# Side-chain changes in a nanobody designed against a bacterial DUF4440 protein

The target, a bacterial DUF4440 domain-containing protein, had the sequence: MTRASCEPARTTDPDLVAIRDELASREPVFHRPEWGTTRADFDRMLAGCFWETGASGRRYSRAFVLDELERRYASPPLDDDWESCDFHCQRLADDLYLLTYSLRQGARETRRSTIWQRAGSEWKIVFHQGTIVQDA

The starting binder, a 120-residue nanobody, had the sequence: QVQLVESGGGLVQAGGSLRLSCAASGSTVKDMPMGWYRQAPGKQREVVATSGINGGTKYADSVKGRFTISRDNDKNTVDLQMNNLKPEDTADYYCRALLFDGLIPGLDYWGQGTQVTVSS

Structure prediction before any mutation:
Amino acid sequence: MTRASCEPARTTDPDLVAIRDELASREPVFHRPEWGTTRADFDRMLAGCFWETGASGRRYSRAFVLDELERRYASPPLDDDWESCDFHCQRLADDLYLLTYSLRQGARETRRSTIWQRAGSEWKIVFHQGTIVQDA
Amino acid sequence: QVQLVESGGGLVQAGGSLRLSCAASGSTVKDMPMGWYRQAPGKQREVVATSGINGGTKYADSVKGRFTISRDNDKNTVDLQMNNLKPEDTADYYCRALLFDGLIPGLDYWGQGTQVTVSS
Repeated sequence: MTRASCEPARTTDPDLVAIRDELASREPVFHRPEWGTTRADFDRMLAGCFWETGASGRRYSRAFVLDELERRYASPPLDDDWESCDFHCQRLADDLYLLTYSLRQGARETRRSTIWQRAGSEWKIVFHQGTIVQDA
Repeated sequence: QVQLVESGGGLVQAGGSLRLSCAASGSTVKDMPMGWYRQAPGKQREVVATSGINGGTKYADSVKGRFTISRDNDKNTVDLQMNNLKPEDTADYYCRALLFDGLIPGLDYWGQGTQVTVSS
């Protein structure tokens, strides 16, 4: 047995490839200043019911996330080099999509899942979860 | 939990040098963007130097050519070599690190600071 034999077949439906690519251009969210750098920008990107679980397992409320973003962008930025890959997109319902990908930052690799909602011409994040990839 | 402890501050005459060290525990410095900041009395905290995970460095204009930030993965430290010190460099100096957790740069860690006083 190889570990590859338990891996899912993760091919994005051809009808979803354009949506996958659009959402991938926004991830990792809030690390792409071209999509906004103000509290108002971040507030527009988050659904009213948004919350998240970080890769540590800690849970963060919408209010905490907005407060952290505002504080972070008021401080001089730290350079964080990241690399994302292996994007997959799945439709969960009309205007509701699951985007998954891998994110590397230094020696650390995490798997990320973001639930995106299309609201008119905008995209809003409903939920995010990170998970540390362990070498076991 | 990540902890950051600064050391190396003190009193020095203008033109002198100091080396500040930021020792990290609970994670390795190679996994975190890190930086040095300072706050003079009555002023806002400002960036001095930053070091990205892949080794890129940036400096405030006021310290370019005089200060050097470096990482020591064996000692798990991020150091700030400060040369040709001036009285305007007098401040509390703080180490900062980010551990990326959620969508947001996750846990934002600061050390307790180390005082640098440059006498004229």

The site combined strands bearing target Glu52, Arg112 and His128, nearby hydrophobic residues including Val29 and Phe30, a helical stretch around Glu68, and a loop running from Pro76 to the acidic Asp79, Asp80 and Asp81. The binder's CDR3 lay against the strands and helix, while its other CDRs and framework met the loop. Numbering is sequential along each chain and follows no antibody scheme.

Nothing was tested at the bench: all structures and effects on binding came from a model. Each step changed the best design so far, the incumbent, and was compared with it.

## 1. p.Ile104Leu

With p.Ile104Leu in CDR3, predicted binding was essentially unchanged, and the starting design remained the incumbent. The isoleucine had rested against target Val65, Glu68 and Leu69. Leucine offers the same hydrophobic volume with different branching, but the variant could not be placed reliably, so its contacts were unknown.

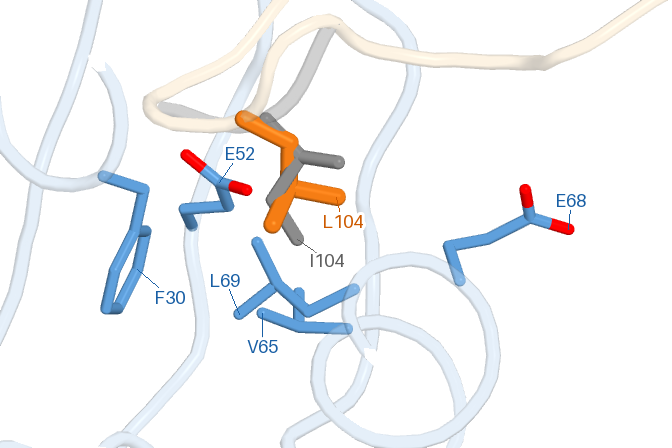
Binder p.Ile104Leu near target Val65, Glu68 and Leu69, with the old side chain in gray, the new in orange and target residues in blue. Only one of the repeated predictions is pictured each time, with dashes for its possible hydrogen bonds; a bond that most other predictions lack is treated as absent in the text.

## 2. p.Gly102Tyr

The CDR3 change p.Gly102Tyr ranked lower and was discarded. The glycine backbone had hydrogen-bonded to target Arg112, whereas the tyrosine variant had no dependable pose. Glycine fits tight spaces and adopts backbone angles that other residues resist, and either property may have mattered here.

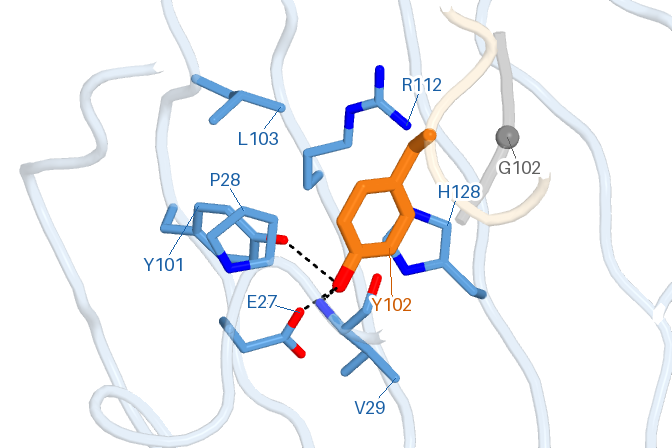
Binder p.Gly102Tyr with target Val29, Arg112 and His128.

## 3. p.Gly56Arg

After p.Gly56Arg in CDR2, predicted binding was stronger, and this design became the incumbent. Glycine had made no stable contact, but arginine formed salt bridges with target Asp79 and Asp81. A long, positive side chain plausibly suited this acidic loop. Elsewhere, binder Leu107 gained packing against target Glu68, while binder Pro33 lost touch with target Asp80.

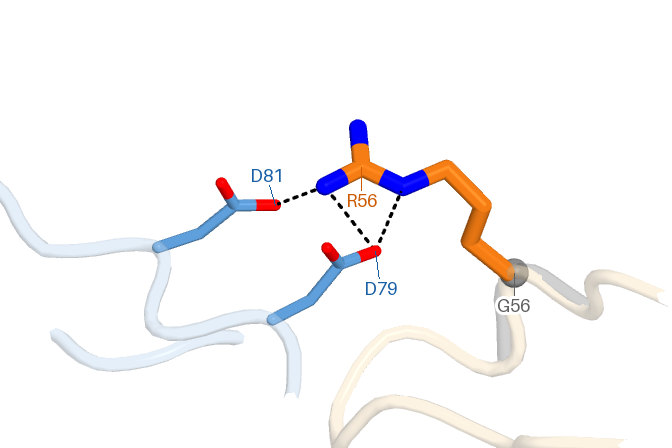
Binder p.Gly56Arg with target Asp79 and Asp81, the old binder superimposed on the new pose.

## 4. p.Phe100Gln, p.Gly102Asn and p.Leu107Ser

Combining p.Phe100Gln, p.Gly102Asn and p.Leu107Ser in CDR3 greatly reduced predicted binding, and the incumbent stood. Binder Phe100 had packed against target Asp80 and Gln105, Gly102 had bonded to target Arg112, and Leu107 had covered target Tyr60, Phe64 and Glu68. No reliable pose emerged. Lost hydrophobic surface or lost glycine flexibility could have been responsible, but the effects were inseparable.

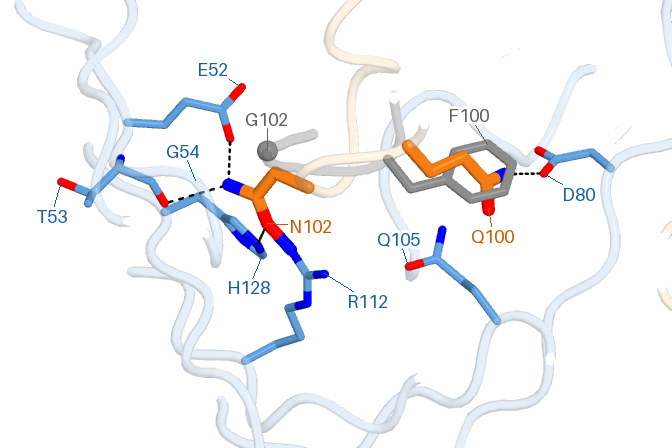
Binder p.Gly102Asn and p.Phe100Gln with target Asp80, Gln105 and Arg112.

## 5. p.Arg56His, p.Leu98Lys and p.Leu103Trp

The design carrying p.Arg56His in CDR2 with p.Leu98Lys and p.Leu103Trp in CDR3 ranked far lower and was dropped. Its pose was too uncertain to interpret. Histidine, mostly neutral, replaced the arginine paired with target Asp79 and Asp81. Lysine introduced positive charge where leucine had touched target Arg72 and Leu78. Tryptophan added bulk where binder Leu103 had sat in a pocket lined by target Phe30, Phe50, Glu52, Ile125 and His128. Any of these might have been costly.

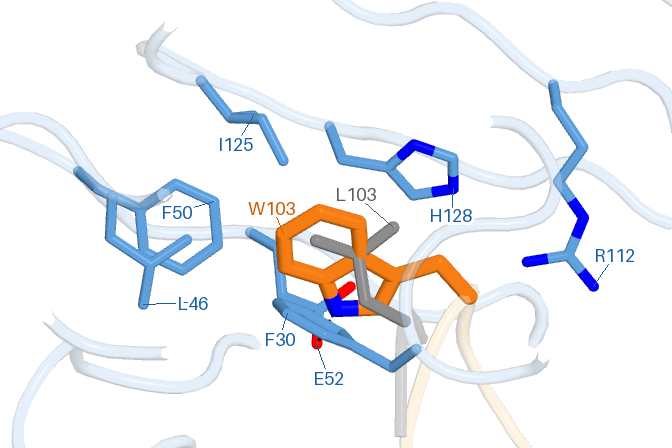
Binder p.Leu103Trp with target Phe30, Phe50, Ile125 and His128.

## 6. p.Gly52Ser, p.Asn54Ser and p.Pro105Val

Together, p.Gly52Ser and p.Asn54Ser in CDR2 and p.Pro105Val in CDR3 improved predicted binding, and all were carried forward. Binder Ser52 packed against target Asp79 and hydrogen-bonded to Asp81, where glycine had made no lasting contact. Binder Ser54 also bonded to Asp81, which asparagine had only grazed in the incumbent. Small hydroxyl groups are good partners for a carboxylate.

Binder Pro105 had lain against target Phe30, His31 and Arg72. Valine instead packed on target Val65 and formed a backbone hydrogen bond with target Glu52, perhaps using the amide hydrogen that proline lacks. Binder Leu103 left target Phe30 and Phe50, and framework Tyr37 gained a bond to the target Pro76 backbone. No single change could be credited.

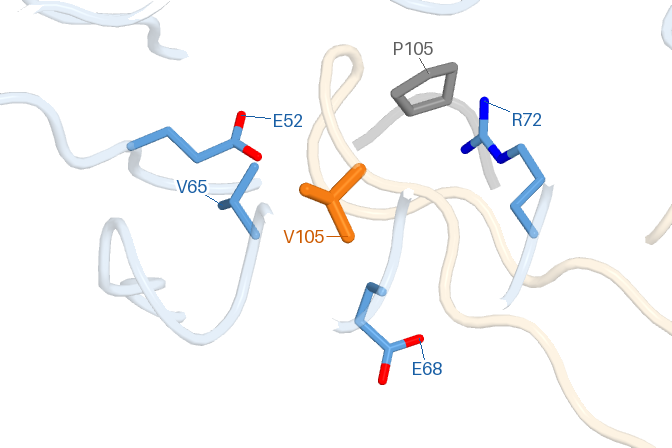
Binder p.Pro105Val with target Glu52, Val65 and Arg72, the old binder superimposed on the new pose.

## 7. p.Ala97Val

Predicted binding was weaker with p.Ala97Val, near the base of CDR3, so alanine was retained. Both residues only brushed target Leu78, leaving the loss unexplained by the contacts.

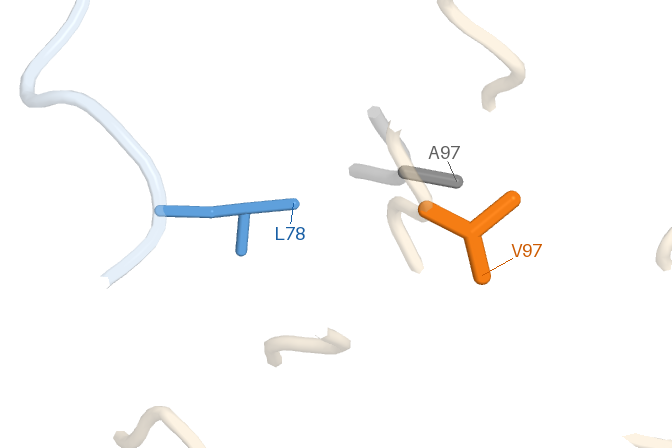
Binder p.Ala97Val beside target Leu78.

## 8. p.Ile104Leu

On this incumbent, p.Ile104Leu ranked about level and was not adopted. Binder Ile104 now lay against target Val29, Phe30 and His128, having moved toward the pocket that binder Leu103 once filled. Leucine kept Val29 and Phe30, reached target Phe50 and Ile125, and bonded through its backbone to target Glu52. The broader contact brought no evident advantage.

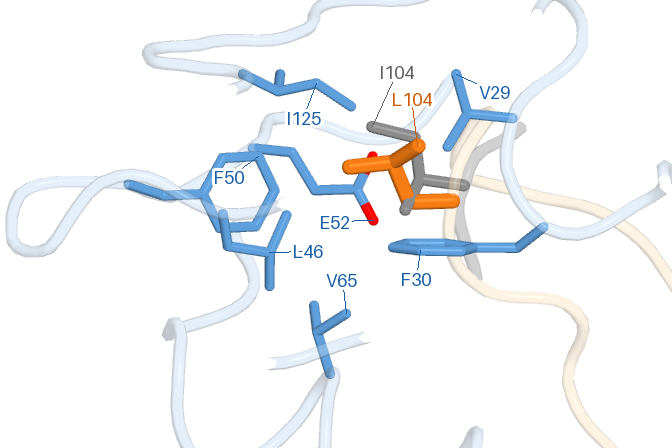
Binder p.Ile104Leu among target Val29, Phe30, Phe50 and Glu52.

## 9. p.Ser52Pro, p.Phe100Ile and p.Leu103Ala

Introducing p.Ser52Pro in CDR2 with p.Phe100Ile and p.Leu103Ala in CDR3 made predicted binding much weaker, and the set was rejected. Proline lost the serine's hydrogen bond to target Asp81 and its packing on Asp79. Isoleucine, like phenylalanine, touched target His31 and Gln105, while alanine kept target His128, lost Pro28 and gained a backbone bond to Glu52. Binder Tyr37 and Val47 also released target Pro76. A loosened hold on that loop was a possible cause, though no change was isolated.

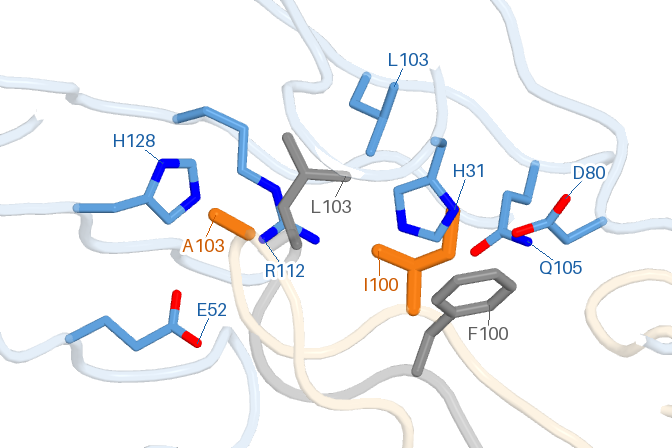
Binder p.Leu103Ala and p.Phe100Ile with target His31, Glu52, Gln105 and His128.

## 10. p.Leu103Ser

The single CDR3 change p.Leu103Ser ranked far higher and gave a new incumbent. Leucine, already displaced from its original pocket, had touched only target Pro28 and His128. Serine lay against target Tyr60 and made a backbone hydrogen bond to target Arg112. Binder Gly102 gained a backbone-to-backbone bond with target Gly130, and binder Leu98 and Phe100 gained packing on target Leu78 and Arg72, respectively. Replacing a poorly accommodated leucine with a small polar residue apparently let the loop settle against the strands.

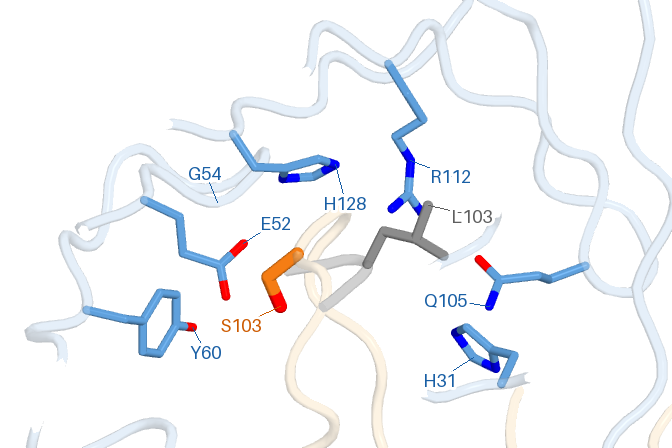
Binder p.Leu103Ser with target Tyr60, Arg112 and His128.

## 11. p.Thr50Lys, p.Lys58Asp and p.Arg96Trp

With p.Thr50Lys and p.Lys58Asp in CDR2 and p.Arg96Trp in CDR3, predicted binding was sharply reduced, and the incumbent was kept. Lysine preserved the threonine's packing on target Leu78 and added hydrogen bonds to target Ser75 and Pro76. However, binder Asp58 lost the salt bridge to target Asp79 and brought negative charge toward an acidic loop. Binder Trp96 made no consistent contact, whereas arginine had bonded to the backbones of target Arg72 and Pro76. Binder Tyr37 also left the loop. These losses probably outweighed the new bonds, although their shares were unknown.

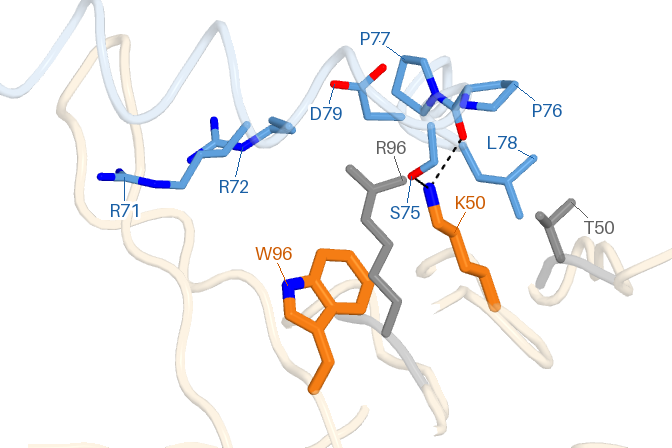
Binder p.Thr50Lys and p.Arg96Trp with target Arg72, Ser75, Pro76 and Leu78.

## 12. p.Gly35Gln

The CDR1 change p.Gly35Gln ranked much lower and was set aside. Glutamine packed against target Leu78, which glycine had scarcely reached. However, binder Tyr37 and Thr50 lost Leu78, and binder Ser52 lost its packing on target Asp79. The added side chain seemingly occupied space that the target loop needed.

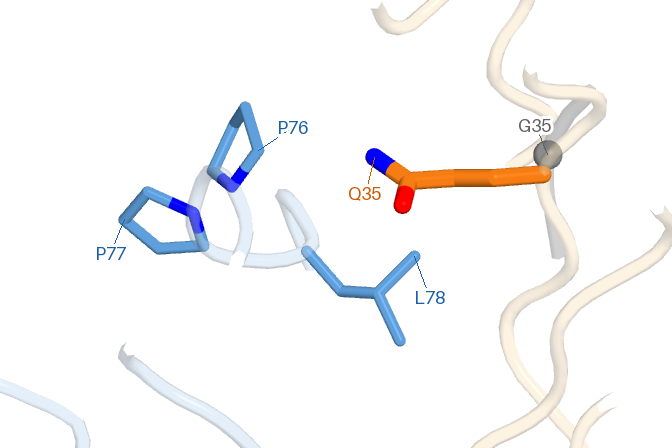
Binder p.Gly35Gln with target Pro76, Pro77 and Leu78.

## 13. p.Ile104Gly

Predicted binding was far weaker after p.Ile104Gly, so isoleucine stayed. It had packed against target Val29, Phe30, Phe50, Glu52 and His128, with a backbone bond to Glu52. Glycine made only glancing contacts, and the bond between binder Gly102 and target Gly130 also disappeared. Emptying this largely hydrophobic pocket probably removed an anchor for CDR3.

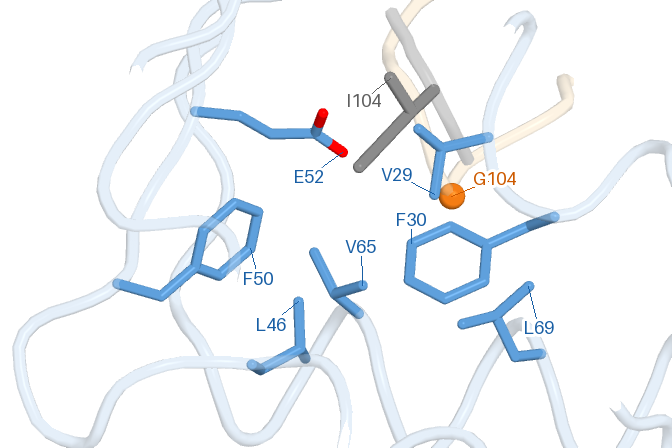
Binder p.Ile104Gly with target Val29, Phe30, Phe50 and Glu52.

## 14. p.Ile104Leu

Tried in the Ser103 background, p.Ile104Leu left predicted binding about the same and was not retained. Leucine reproduced the isoleucine's pocket contacts and its backbone bond to target Glu52, with gains and losses elsewhere in CDR3. The pocket appeared to need hydrophobic volume more than a particular branching pattern.

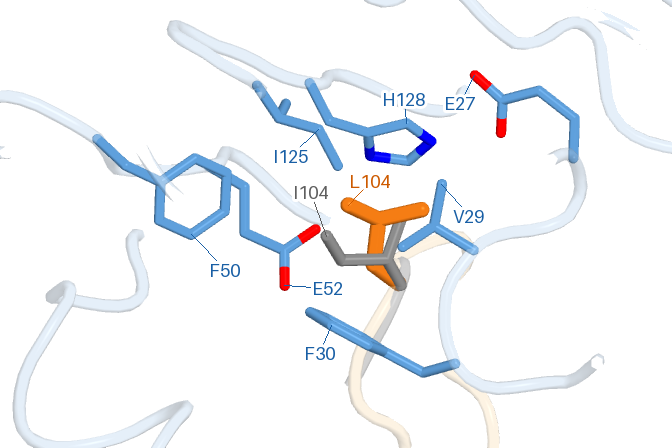
Binder p.Ile104Leu among target Phe30, Phe50, Glu52 and His128.

## 15. p.Met34Val

The design with p.Met34Val in CDR1 ranked alongside the incumbent, which stayed in place. Both side chains were marginal to target Leu78, consistent with a minor interface role, although binder Pro33 gained packing on that leucine.

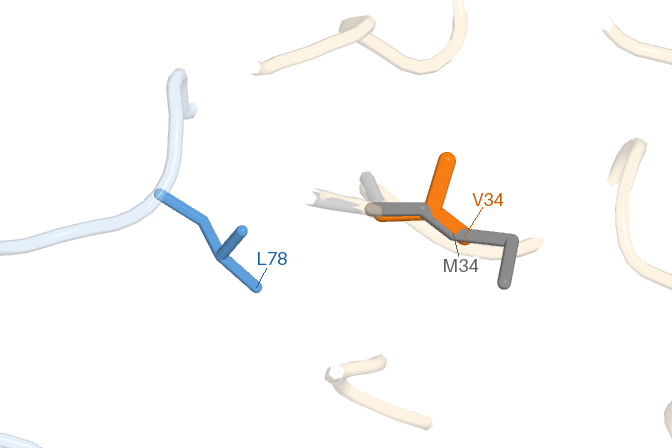
Binder p.Met34Val beside target Leu78.

## 16. p.Pro33Val, p.Met34Val and p.Ile104Leu

Predicted binding was effectively unchanged by p.Pro33Val and p.Met34Val in CDR1 together with p.Ile104Leu, and none was kept. Binder Val33 packed on target Leu78, which proline had only skimmed, while binder Val34 remained peripheral. Binder Leu104 held target Val29, Phe30 and His128 but lost Phe50. These hydrophobic replacements seemed to redistribute contacts without net benefit.

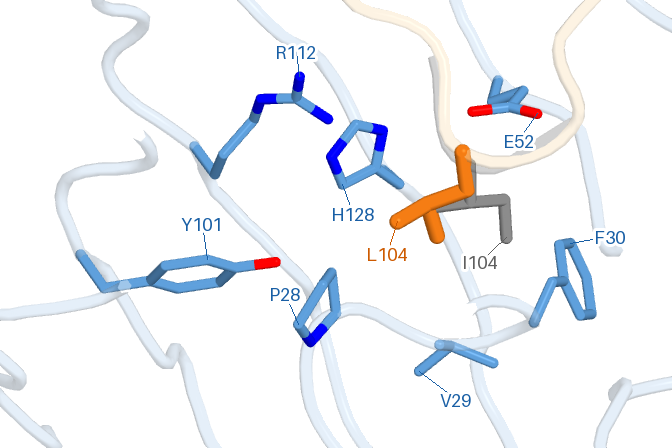
Binder p.Ile104Leu with target Pro28, Val29, Phe30 and His128.

## 17. p.Thr28Ser, p.Met34Val and p.Ile104Leu

Pairing the CDR1 changes p.Thr28Ser and p.Met34Val with p.Ile104Leu gave a similar rank, and the incumbent remained. Binder position 28 had no persistent contact as either residue, and position 34 stayed at the fringe of target Leu78. Leucine retained target Val29, Phe30 and His128 and the backbone bond to Glu52, which probably preserved the anchor.

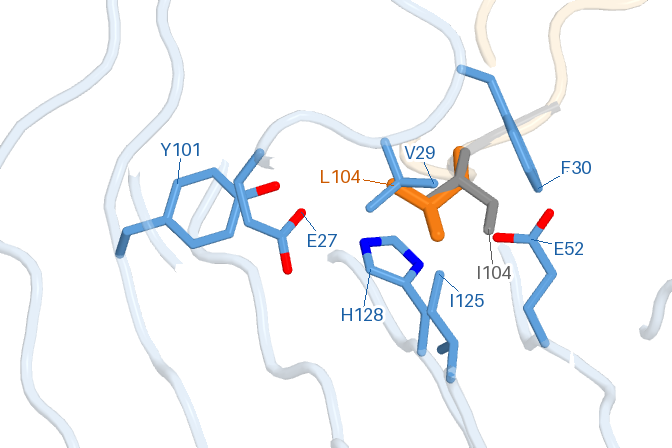
Binder p.Ile104Leu with target Val29, Phe30, Glu52 and His128.

## What the predictions favored at this site

The best design came from step 10 and carried p.Gly52Ser, p.Asn54Ser, p.Gly56Arg, p.Leu103Ser and p.Pro105Val. It ranked far higher than the starting design, with a confidently modelled interface.

Its sequence was: QVQLVESGGGLVQAGGSLRLSCAASGSTVKDMPMGWYRQAPGKQREVVATSSISGRTKYADSVKGRFTISRDNDKNTVDLQMNNLKPEDTADYYCRALLFDGSIVGLDYWGQGTQVTVSS

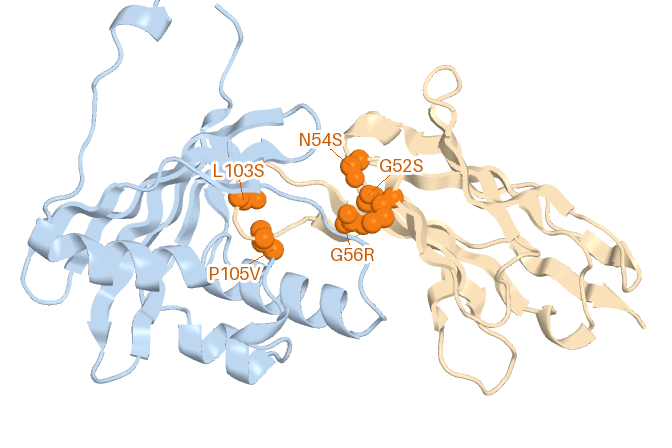
The final complex, with the target in pale blue, the binder in pale orange and side chains differing from the start as orange spheres.

In CDR3, the predictions favored isoleucine or leucine at binder position 104, filling the pocket around target Phe30, preceded by a small serine at 103 and glycine at 102. Binder Asp101, never varied, hydrogen-bonded to target Ala55, Ser56 and Tyr60. Binder Leu98, Phe100, Val105 and Leu107 supplied hydrophobic packing against the helix and its surroundings, although none was tested alone.

At target Asp79 and Asp81, the predictions favored positive charge and small hydrogen-bond donors: binder Arg56, whose benefit was isolated, alongside Lys58, Ser52 and Ser54. Binder Tyr37, Val47, Thr50 and Arg96 held target Pro76 and Leu78, with Gly35 apparently leaving the necessary room.

The predictions argued against enlarging binder Gly35, Ala97 or Gly102, or removing the side chain at 104. Less certainly, because the changes came in groups, they also disfavored losing the positive charges and hydrogen-bond donors facing the target's acidic loop.